User: A loop tryptophan stands out at this site on the [ribosomal protein bS18]-alanine N-acetyltransferase of a Marinimicrobia bacterium. The binder is a nanobody, numbered sequentially rather than by an antibody scheme.

Target: MIISAHLSQLDEIVSIENSSFEKPWTRNQIKGDIQANISSENWVYTLDGKVVGYIFGWISQNKFHLHNIAVHPDHLRKKIGKKLIKHIILIVADQKVNVILLEVSVNNFSARKCYQSLGFVQTGIRKDYYSKGDDAILYNLEIN

Starting design: EVQLVESGGGLVQAGGSLRLSCVASGINIEGDSMAWYRQPPGNERDWVATILLEDTAYADSVKGRFTVSRDNAKNTLYLQMNSLEPEDTATYYCWDKNRRIWGQGTLVTVSS

A model of the two together, with the target as the first chain:
């Protein structure tokens, strides 16, 4: 079940964030994104009432900027990340968004394969974006 | 070497103004989602302002007094702080959301 992110889920989101990233967002950063009055789409995937994944992003100038996506490590290989992205595609299409933008490490082969399977196309590379030797691949998905 | 370096902090009288700068080196911040946070003495870092492209958002406590902006040619994020109050005293940090990196902070002290 995919539902809007809410402060009552903050502990579960923080737990997944800390297990998913070398430089996790802090609790106050996640809280700030849920509460910010900027145009945003922040959603969680729940199984049996528990958060097992989330997707965070902002809308600016008819573009959705995907900032954060993670899946609970015990629920990998259930296509939860793909389902979250498909949900965003549906939601933002009704908001005159014409492109979804993201960056991903060149070394994250699993995520790159997932984005390609959804029709994302590479639009560039930013060298040493995350750190020396860790380039970002820029992906776009156009929405009609 | 990837760095965000804040500057422009200092001691200022209540009602005064300061402009903080966050200069990026080793990276180009154009197009990145950027934010300012502040850490009052003895407290956690609290959100102040966010910028993505031309869109901005502000915490209620600073709305109307603070302005975040970006100069892509100088690879710099700014925070213009007007009508400063003693409760604005904090260490101010810039943060690049996309890259998940913080600056080292700059101290602002507002005296009455």
């Amino acid at each position: 079940m995919i539902i809007s992110a809410h402060l009552s889920q903050l502990d579960e989101i923080v737990s997944i964030e800390n297990s998913s990233f070398e430089k996790p967002w802090t609790r106050n950063q996640i809280k700030g994104d849920i509460q910010a009055n900027i145009s945003s789409e922040n959603w969680v995937y729940t199984l049996d009432g528990k958060v097992v994944g989330y997707i965070f992003g902002w809308i600016s100038q008819n573009k959705f900027h995907l900032h954060n996506i993670a899946v609970h490590p015990d629920h990998l290989r259930k296509k939860i990340g793909k389902k979250l992205i498909k949900h965003i595609i549906l939601i933002v299409a009704d908001q005159k968004v014409n492109v979804i933008l993201l960056e991903v490490s060149v070394n994250n082969f699993s995520a790159r394969k997932c984005y390609q399977s959804l029709g994302f196309v590479q639009t560039g590379i930013r060298k040493d974006y995350y750190s020396k030797g860790d380039d970002a691949i820029l992906y776009n998905l156009e929405i009609n | 070497e990837v760095q965000l370096v804040e500057s422009g902090g200092g001691l200022v009288q209540a009602g005064g103004s300061l402009r903080l700068s966050c200069v990026a080196s080793g990276i180009n911040i154009e197009g990145d989602s950027m934010a300012w946070y502040r850490q009052p003495p003895g407290n956690e870092r609290d959100w102040v302002a966010t910028i993505l492209l031309e869109d901005t958002a502000y915490a209620d406590s600073v709305k109307g007094r603070f302005t975040v902006s970006r100069d892509n040619a100088k690879n710099t994020l700014y925070l213009q702080m007007n009508s400063l109050e003693p409760e604005d005293t904090a260490t101010y940090y810039c943060w690049d959301k996309n890259r998940r990196i913080w600056g080292q902070g700059t101290l602002v002290t507002v005296s009455s």

How does the nanobody sit?

Advisor: Its CDR3 lies against the target's Trp25 and Tyr129, CDR2 covers the strand carrying target Trp58, and CDR1 reaches target His67 and Arg126. All structures and binding outcomes here are predictions from modelled interfaces, not measurements.

User: With the start as the reference, is the design with binder substitutions Tyr58Phe and Arg99Ser predicted to bind more strongly?

Advisor: Yes, it appears to, and it becomes the reference. In CDR3, Ser99 gives up a hydrogen bond to the backbone of target Tyr129 but still packs against that residue, and it removes a positive charge near target Arg126. Binder position 58 hardly touches the target either way. Relieved repulsion is a plausible cause, though neither substitution is tested alone.

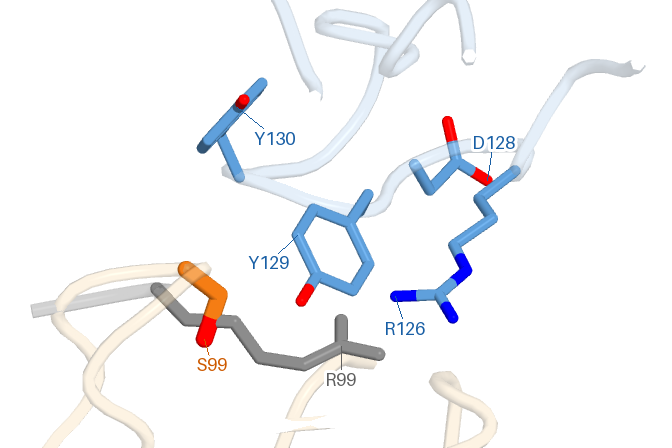
Arg99Ser near target Arg126 and Tyr129, with the old side chain gray, the new one orange and target residues blue. In every panel, a dashed line is a polar contact in that particular model; only those that persist from model to model count as bonds in the text.

User: What is the expected effect of Leu53Gly with Ser99Arg?

Advisor: They are expected to diminish binding greatly. Gly53 in CDR2 loses the leucine's contact with target Gln61, while Arg99 restores both the backbone hydrogen bond and the like charge near target Arg126. Both may cost something. The reference keeps Phe58 and Ser99.

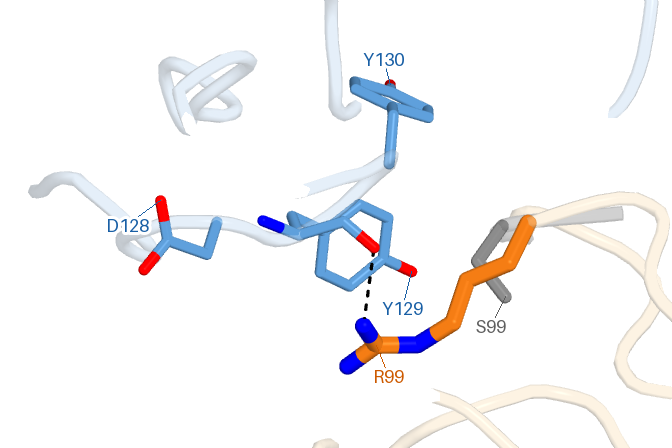
Ser99Arg beside target Asp128, Tyr129 and Tyr130.

User: Which better describes the design with Leu53Val and Arg100Gln: a stronger binder than the reference, or a weaker one?

Advisor: A much weaker one, by prediction. Val53 still meets target Gln61, so the likelier cause lies in CDR3. There Arg100 forms a salt bridge with target Glu17, packs against Phe21, Lys23 and Trp25, and hydrogen-bonds to Asn68 and the Lys23 backbone. The shorter, neutral glutamine only grazes this pocket.

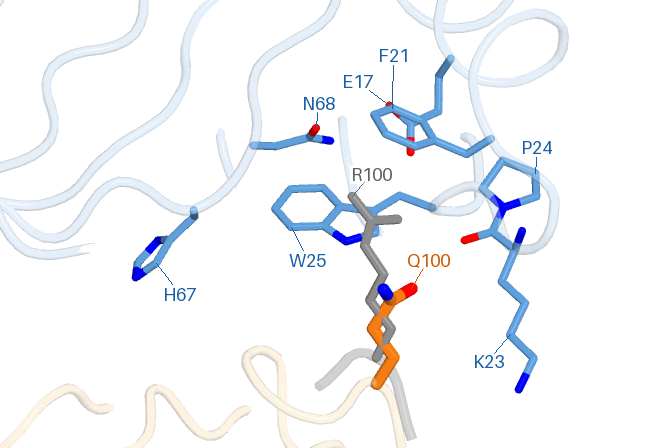
Arg100Gln among target Glu17, Phe21, Lys23, Trp25 and Asn68.

User: Relative to the reference, do Ser33Leu and Asp55Glu make a tighter or a looser binder?

Advisor: Far looser, the models predict. In CDR1, Leu33 still touches target Trp58 and His67 but lacks the hydroxyl that bonds to His67. In CDR2, the longer Glu55 moves its hydrogen bond from target Ser60 to Ser39. Binder Lys97 also loses target Trp58, perhaps crowded by the leucine.

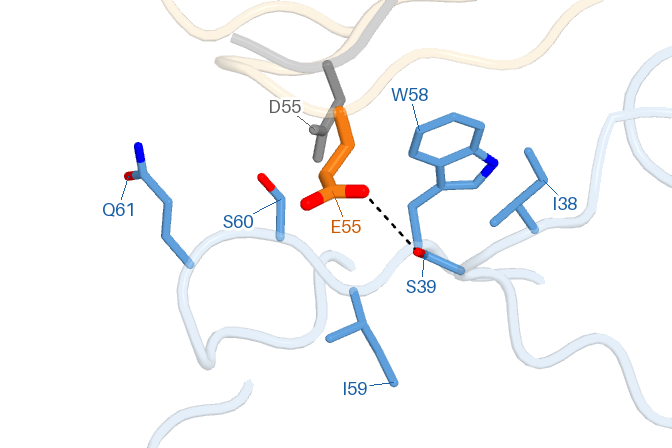
Asp55Glu near target Ile38, Ser39, Trp58 and Ser60.

User: Is the design with Asp32Glu, Leu52Glu and Ser99Tyr predicted to bind more strongly?

Advisor: No, it appears to bind far more weakly. Glu32 loses the aspartate's salt bridge to target Arg126. Glu52 gains hydrogen bonds to target His65 and His67, but puts a charge against Trp58, where leucine may fit more comfortably. Tyr99 adds contact with target Tyr130. The new contacts evidently do not compensate, and the blame cannot be divided.

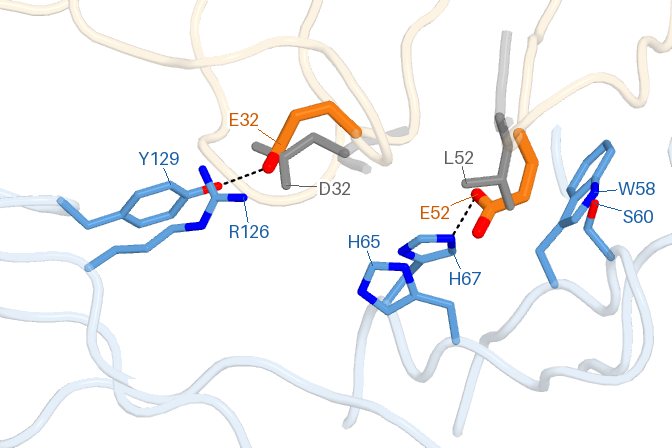
Leu52Glu and Asp32Glu with target Trp58, His65, His67, Arg126 and Tyr129.

User: What effect is expected from Ser33Leu with Thr50Tyr?

Advisor: A large predicted loss of binding. Tyr50 in CDR2 keeps the threonine's packing on target Trp58 and adds a hydrogen bond to target Asp33. But Leu33 again forfeits the bond to target His67, and binder Lys97 again leaves target Trp58. The repetition suggests that this spot suits a small polar side chain.

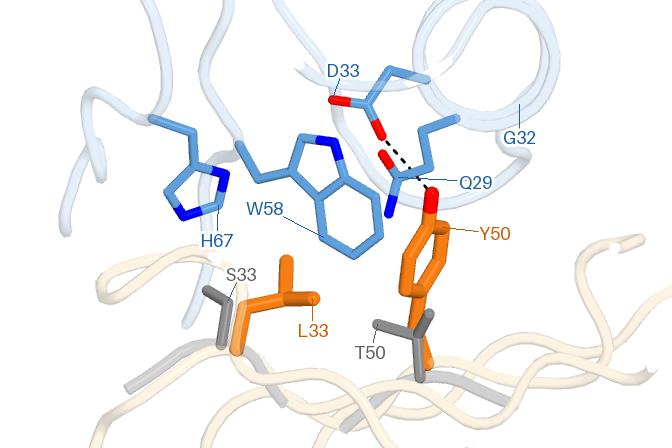
Ser33Leu and Thr50Tyr near target Asp33, Trp58 and His67.

User: Do Leu53Asp, Lys97Ile and Ser99Ile give a stronger binder or a weaker one?

Advisor: The prediction is a far weaker one. Ile97 in CDR3 preserves the lysine's packing against target Trp25, Trp58 and His67, but cannot form its salt bridge to target Asp33. Asp53 loses target Gln61, while Ile99 reaches target Tyr130. Lysine probably suits position 97 by offering both a hydrocarbon stem and a charged tip, although the three changes are not separated.

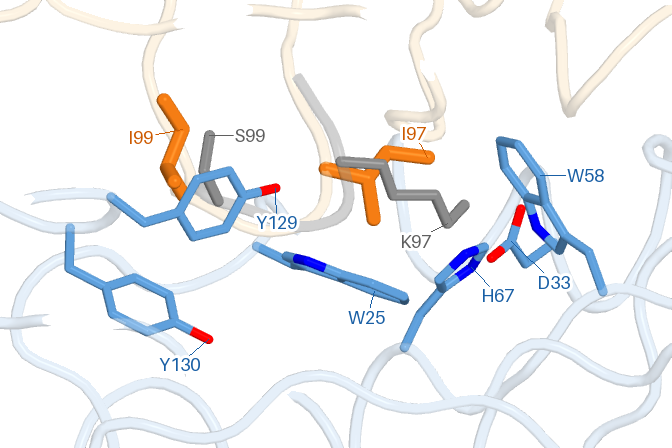
Lys97Ile and Ser99Ile with target Trp25, Asp33, Trp58, His67, Tyr129 and Tyr130.

User: Is binding tighter or looser with Asp55Lys and Arg100Glu?

Advisor: Much looser, as modelled. Lys55 loses the hydrogen bond to target Ser60 and the packing on target Ile38. Glu100 keeps only a faint contact with target Trp25, as one might expect of an acid offered to a pocket that holds the acidic Glu17.

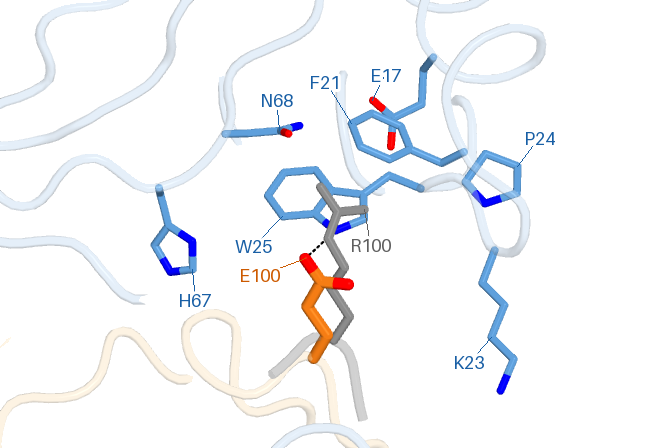
Arg100Glu near target Glu17, Phe21, Lys23 and Trp25.

User: Is the design with Arg100Glu and Ile101Leu predicted to bind more strongly?

Advisor: No, far more weakly. Glu100 again loses the salt bridge and hydrogen bonds. Its CDR3 neighbor Ile101 only brushes the target, and Leu101 makes no lasting contact. With so little changing there, the charge reversal is the probable cause.

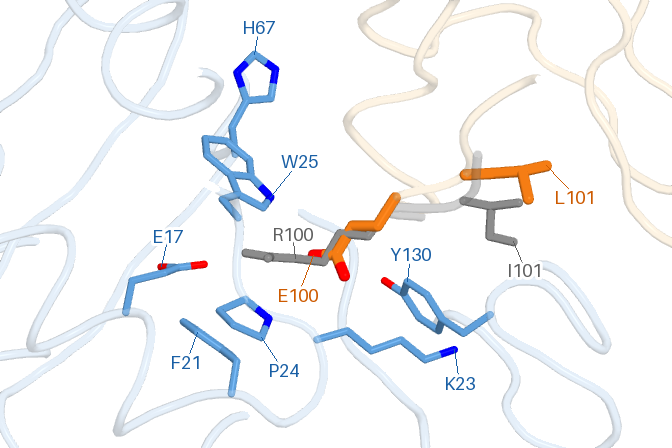
Arg100Glu and Ile101Leu with target Glu17, Lys23, Trp25 and Tyr130.

User: What should I expect from Asp32Lys with Ile101Arg?

Advisor: Binding is expected to fall sharply. Binder position 32 lies between opposite target charges: aspartate pairs with Arg126 while close to Glu103, and lysine does the reverse, also losing contact with Tyr129. Arg101 bonds to the backbone of target Tyr129 and Tyr130 but approaches the positive Lys23. Both new charges thus meet a like charge, which may outweigh their gains.

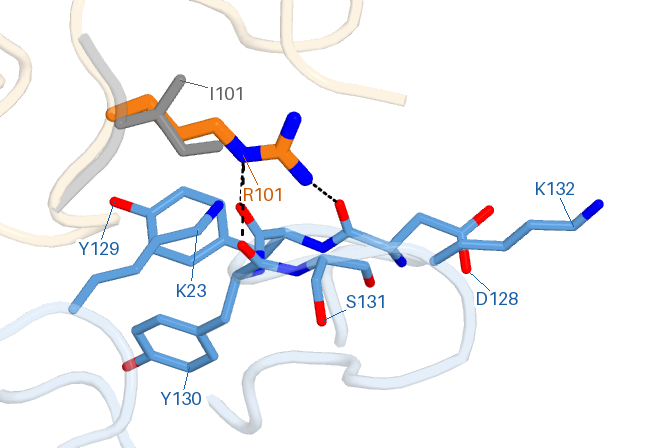
Ile101Arg near target Lys23, Tyr129 and Tyr130.

User: Is the design with Asp32Asn, Leu53Val and Asn98Trp the stronger or the weaker binder?

Advisor: The weaker one, by prediction. Asn32 reduces the salt bridge with target Arg126 to a hydrogen bond. Trp98 in CDR3 adds packing on target His67 but drops the asparagine's hydrogen bond to target Glu103. Val53 keeps target Gln61. The milder loss here hints that Arg100Gln, rather than the valine, drives the steep fall when those two are paired.

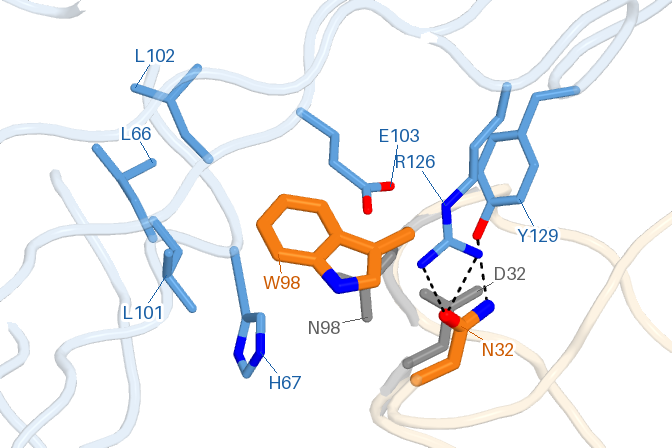
Asn98Trp and Asp32Asn with target His67, Glu103, Arg126 and Tyr129.

User: Do Asp32Thr and Leu52Phe tighten or loosen binding?

Advisor: They are predicted to loosen it. Phe52 covers the same target residues as leucine, namely Trp58, Ser60 and His65. Thr32 holds no stable contact, so losing target Arg126 and Tyr129 there is the more apparent explanation.

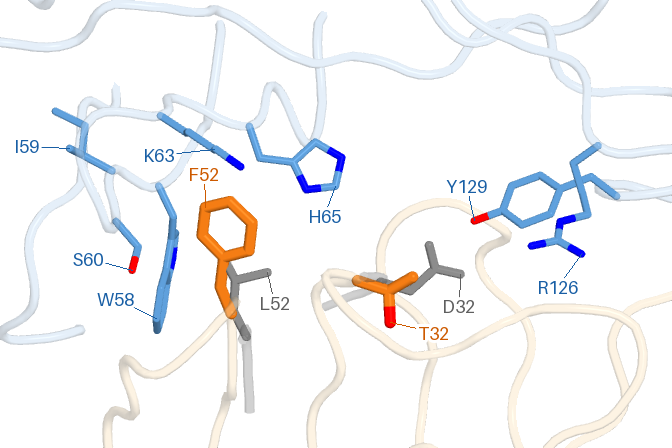
Leu52Phe and Asp32Thr with target Trp58, Ser60, His65, Arg126 and Tyr129.

User: Is stronger binding predicted with Ile27Val, Ala57Met and Arg100Pro?

Advisor: No, it appears much weaker. Val27 in CDR1 still packs on target Tyr129, and Met57 in CDR2 trades target Asn37 for Ala36 and Trp58. Pro100 retains only target Trp25. Like glutamine and glutamate, it leaves target Glu17 without its binder partner, which probably matters most.

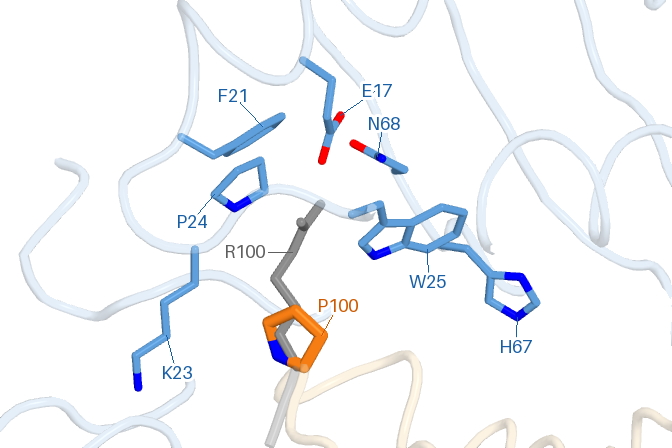
Arg100Pro among target Glu17, Phe21, Trp25 and Asn68.

User: What is the expected effect of Glu30Tyr with Leu52Ile?

Advisor: They are expected to have essentially no effect, so the reference stands. Tyr30 in CDR1 loses a backbone hydrogen bond to target Arg126 and just skims target Gln61. Ile52 keeps the leucine's contacts and adds target Ile38. Either both substitutions are tolerated or their effects cancel.

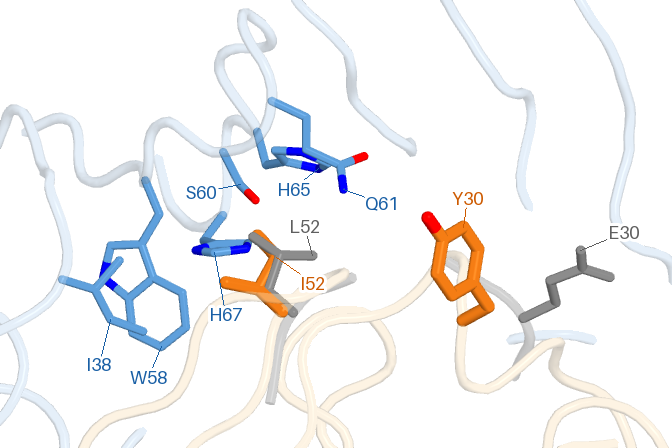
Leu52Ile and Glu30Tyr near target Ile38, Trp58, Ser60, Gln61 and His65.

User: Do Asn28His and Leu53Arg make a stronger binder or a weaker one?

Advisor: Neither; it is predicted to bind about equally, and the reference is unchanged. Binder His28 in CDR1 makes a backbone hydrogen bond to target Arg126, which the asparagine only grazes in the reference. Arg53 packs against target Gln61 as leucine does, its charge finding no partner.

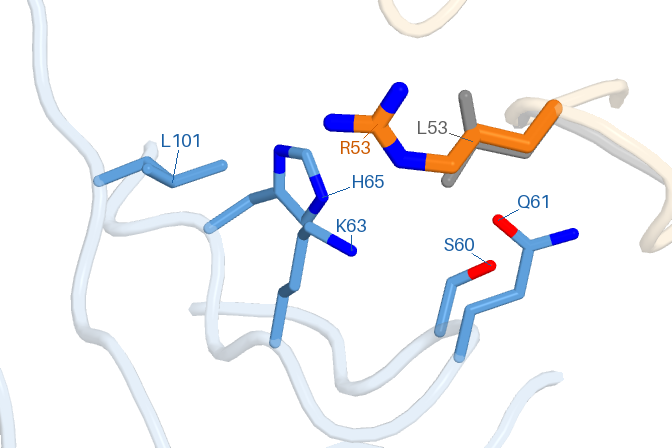
Leu53Arg near target Ser60, Gln61, Lys63 and His65.

User: Relative to the reference, is the design with Leu53Tyr, Ala57Arg and Ser99Gly tighter or looser?

Advisor: Tighter, the models predict, so it becomes the reference. Tyr53 keeps target Gln61, extends over Ser60 and His65, and hydrogen-bonds to His65. Arg57 bonds to the backbone of target Asn37 and adds packing on Ile38. Gly99 exchanges packing on target Tyr129 for a hydrogen bond from its own backbone. Any of the three could contribute.

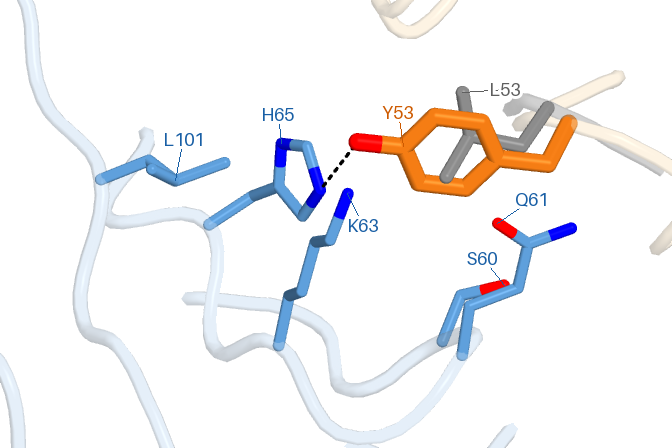
Leu53Tyr beside target Ser60, Gln61 and His65.

User: Which design is best overall?

Advisor: This last one, carrying Leu53Tyr, Ala57Arg, Tyr58Phe and Arg99Gly relative to the start. It is predicted to bind far more strongly than the starting nanobody, with a confidently modelled interface.

Final design: EVQLVESGGGLVQAGGSLRLSCVASGINIEGDSMAWYRQPPGNERDWVATILYEDTRFADSVKGRFTVSRDNAKNTLYLQMNSLEPEDTATYYCWDKNGRIWGQGTLVTVSS

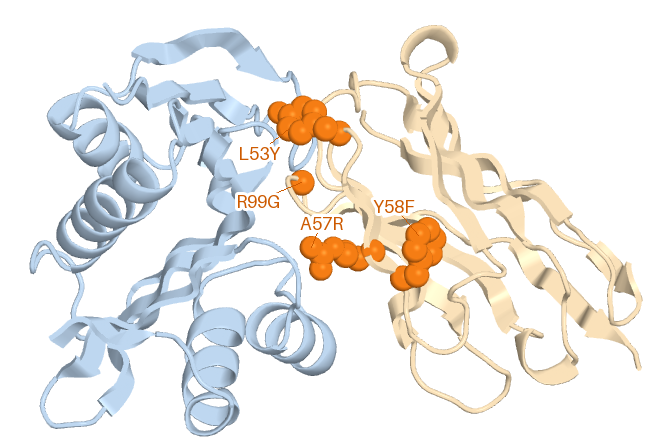
The whole final complex, with the target pale blue, the binder pale orange and side chains that differ from the start as orange spheres.

User: What does this target want from a binder?

Advisor: The predictions favor three charged binder anchors: Arg100 in the pocket around target Glu17 and Trp25, Lys97 reaching past the tryptophans to target Asp33, and Asp32 facing target Arg126. The case is strongest for Arg100, since every design replacing it falls steeply, although substitutions always come in groups.

Around these, they favor compact polar side chains on the binder: Ser33 for target His67, Asp55 for Ser60 and Asn98 for Glu103. Binder position 52 suits leucine or isoleucine against target Trp58. The best design also has tyrosine at 53, arginine at 57 and glycine at 99, where serine does well too.

The predictions disfavor removing or reversing the anchor charges, adding bulk at binder positions 33 or 99, and placing positive charge near target Arg126 or Lys23. New contacts do not appear to repay the loss of a well-placed salt bridge.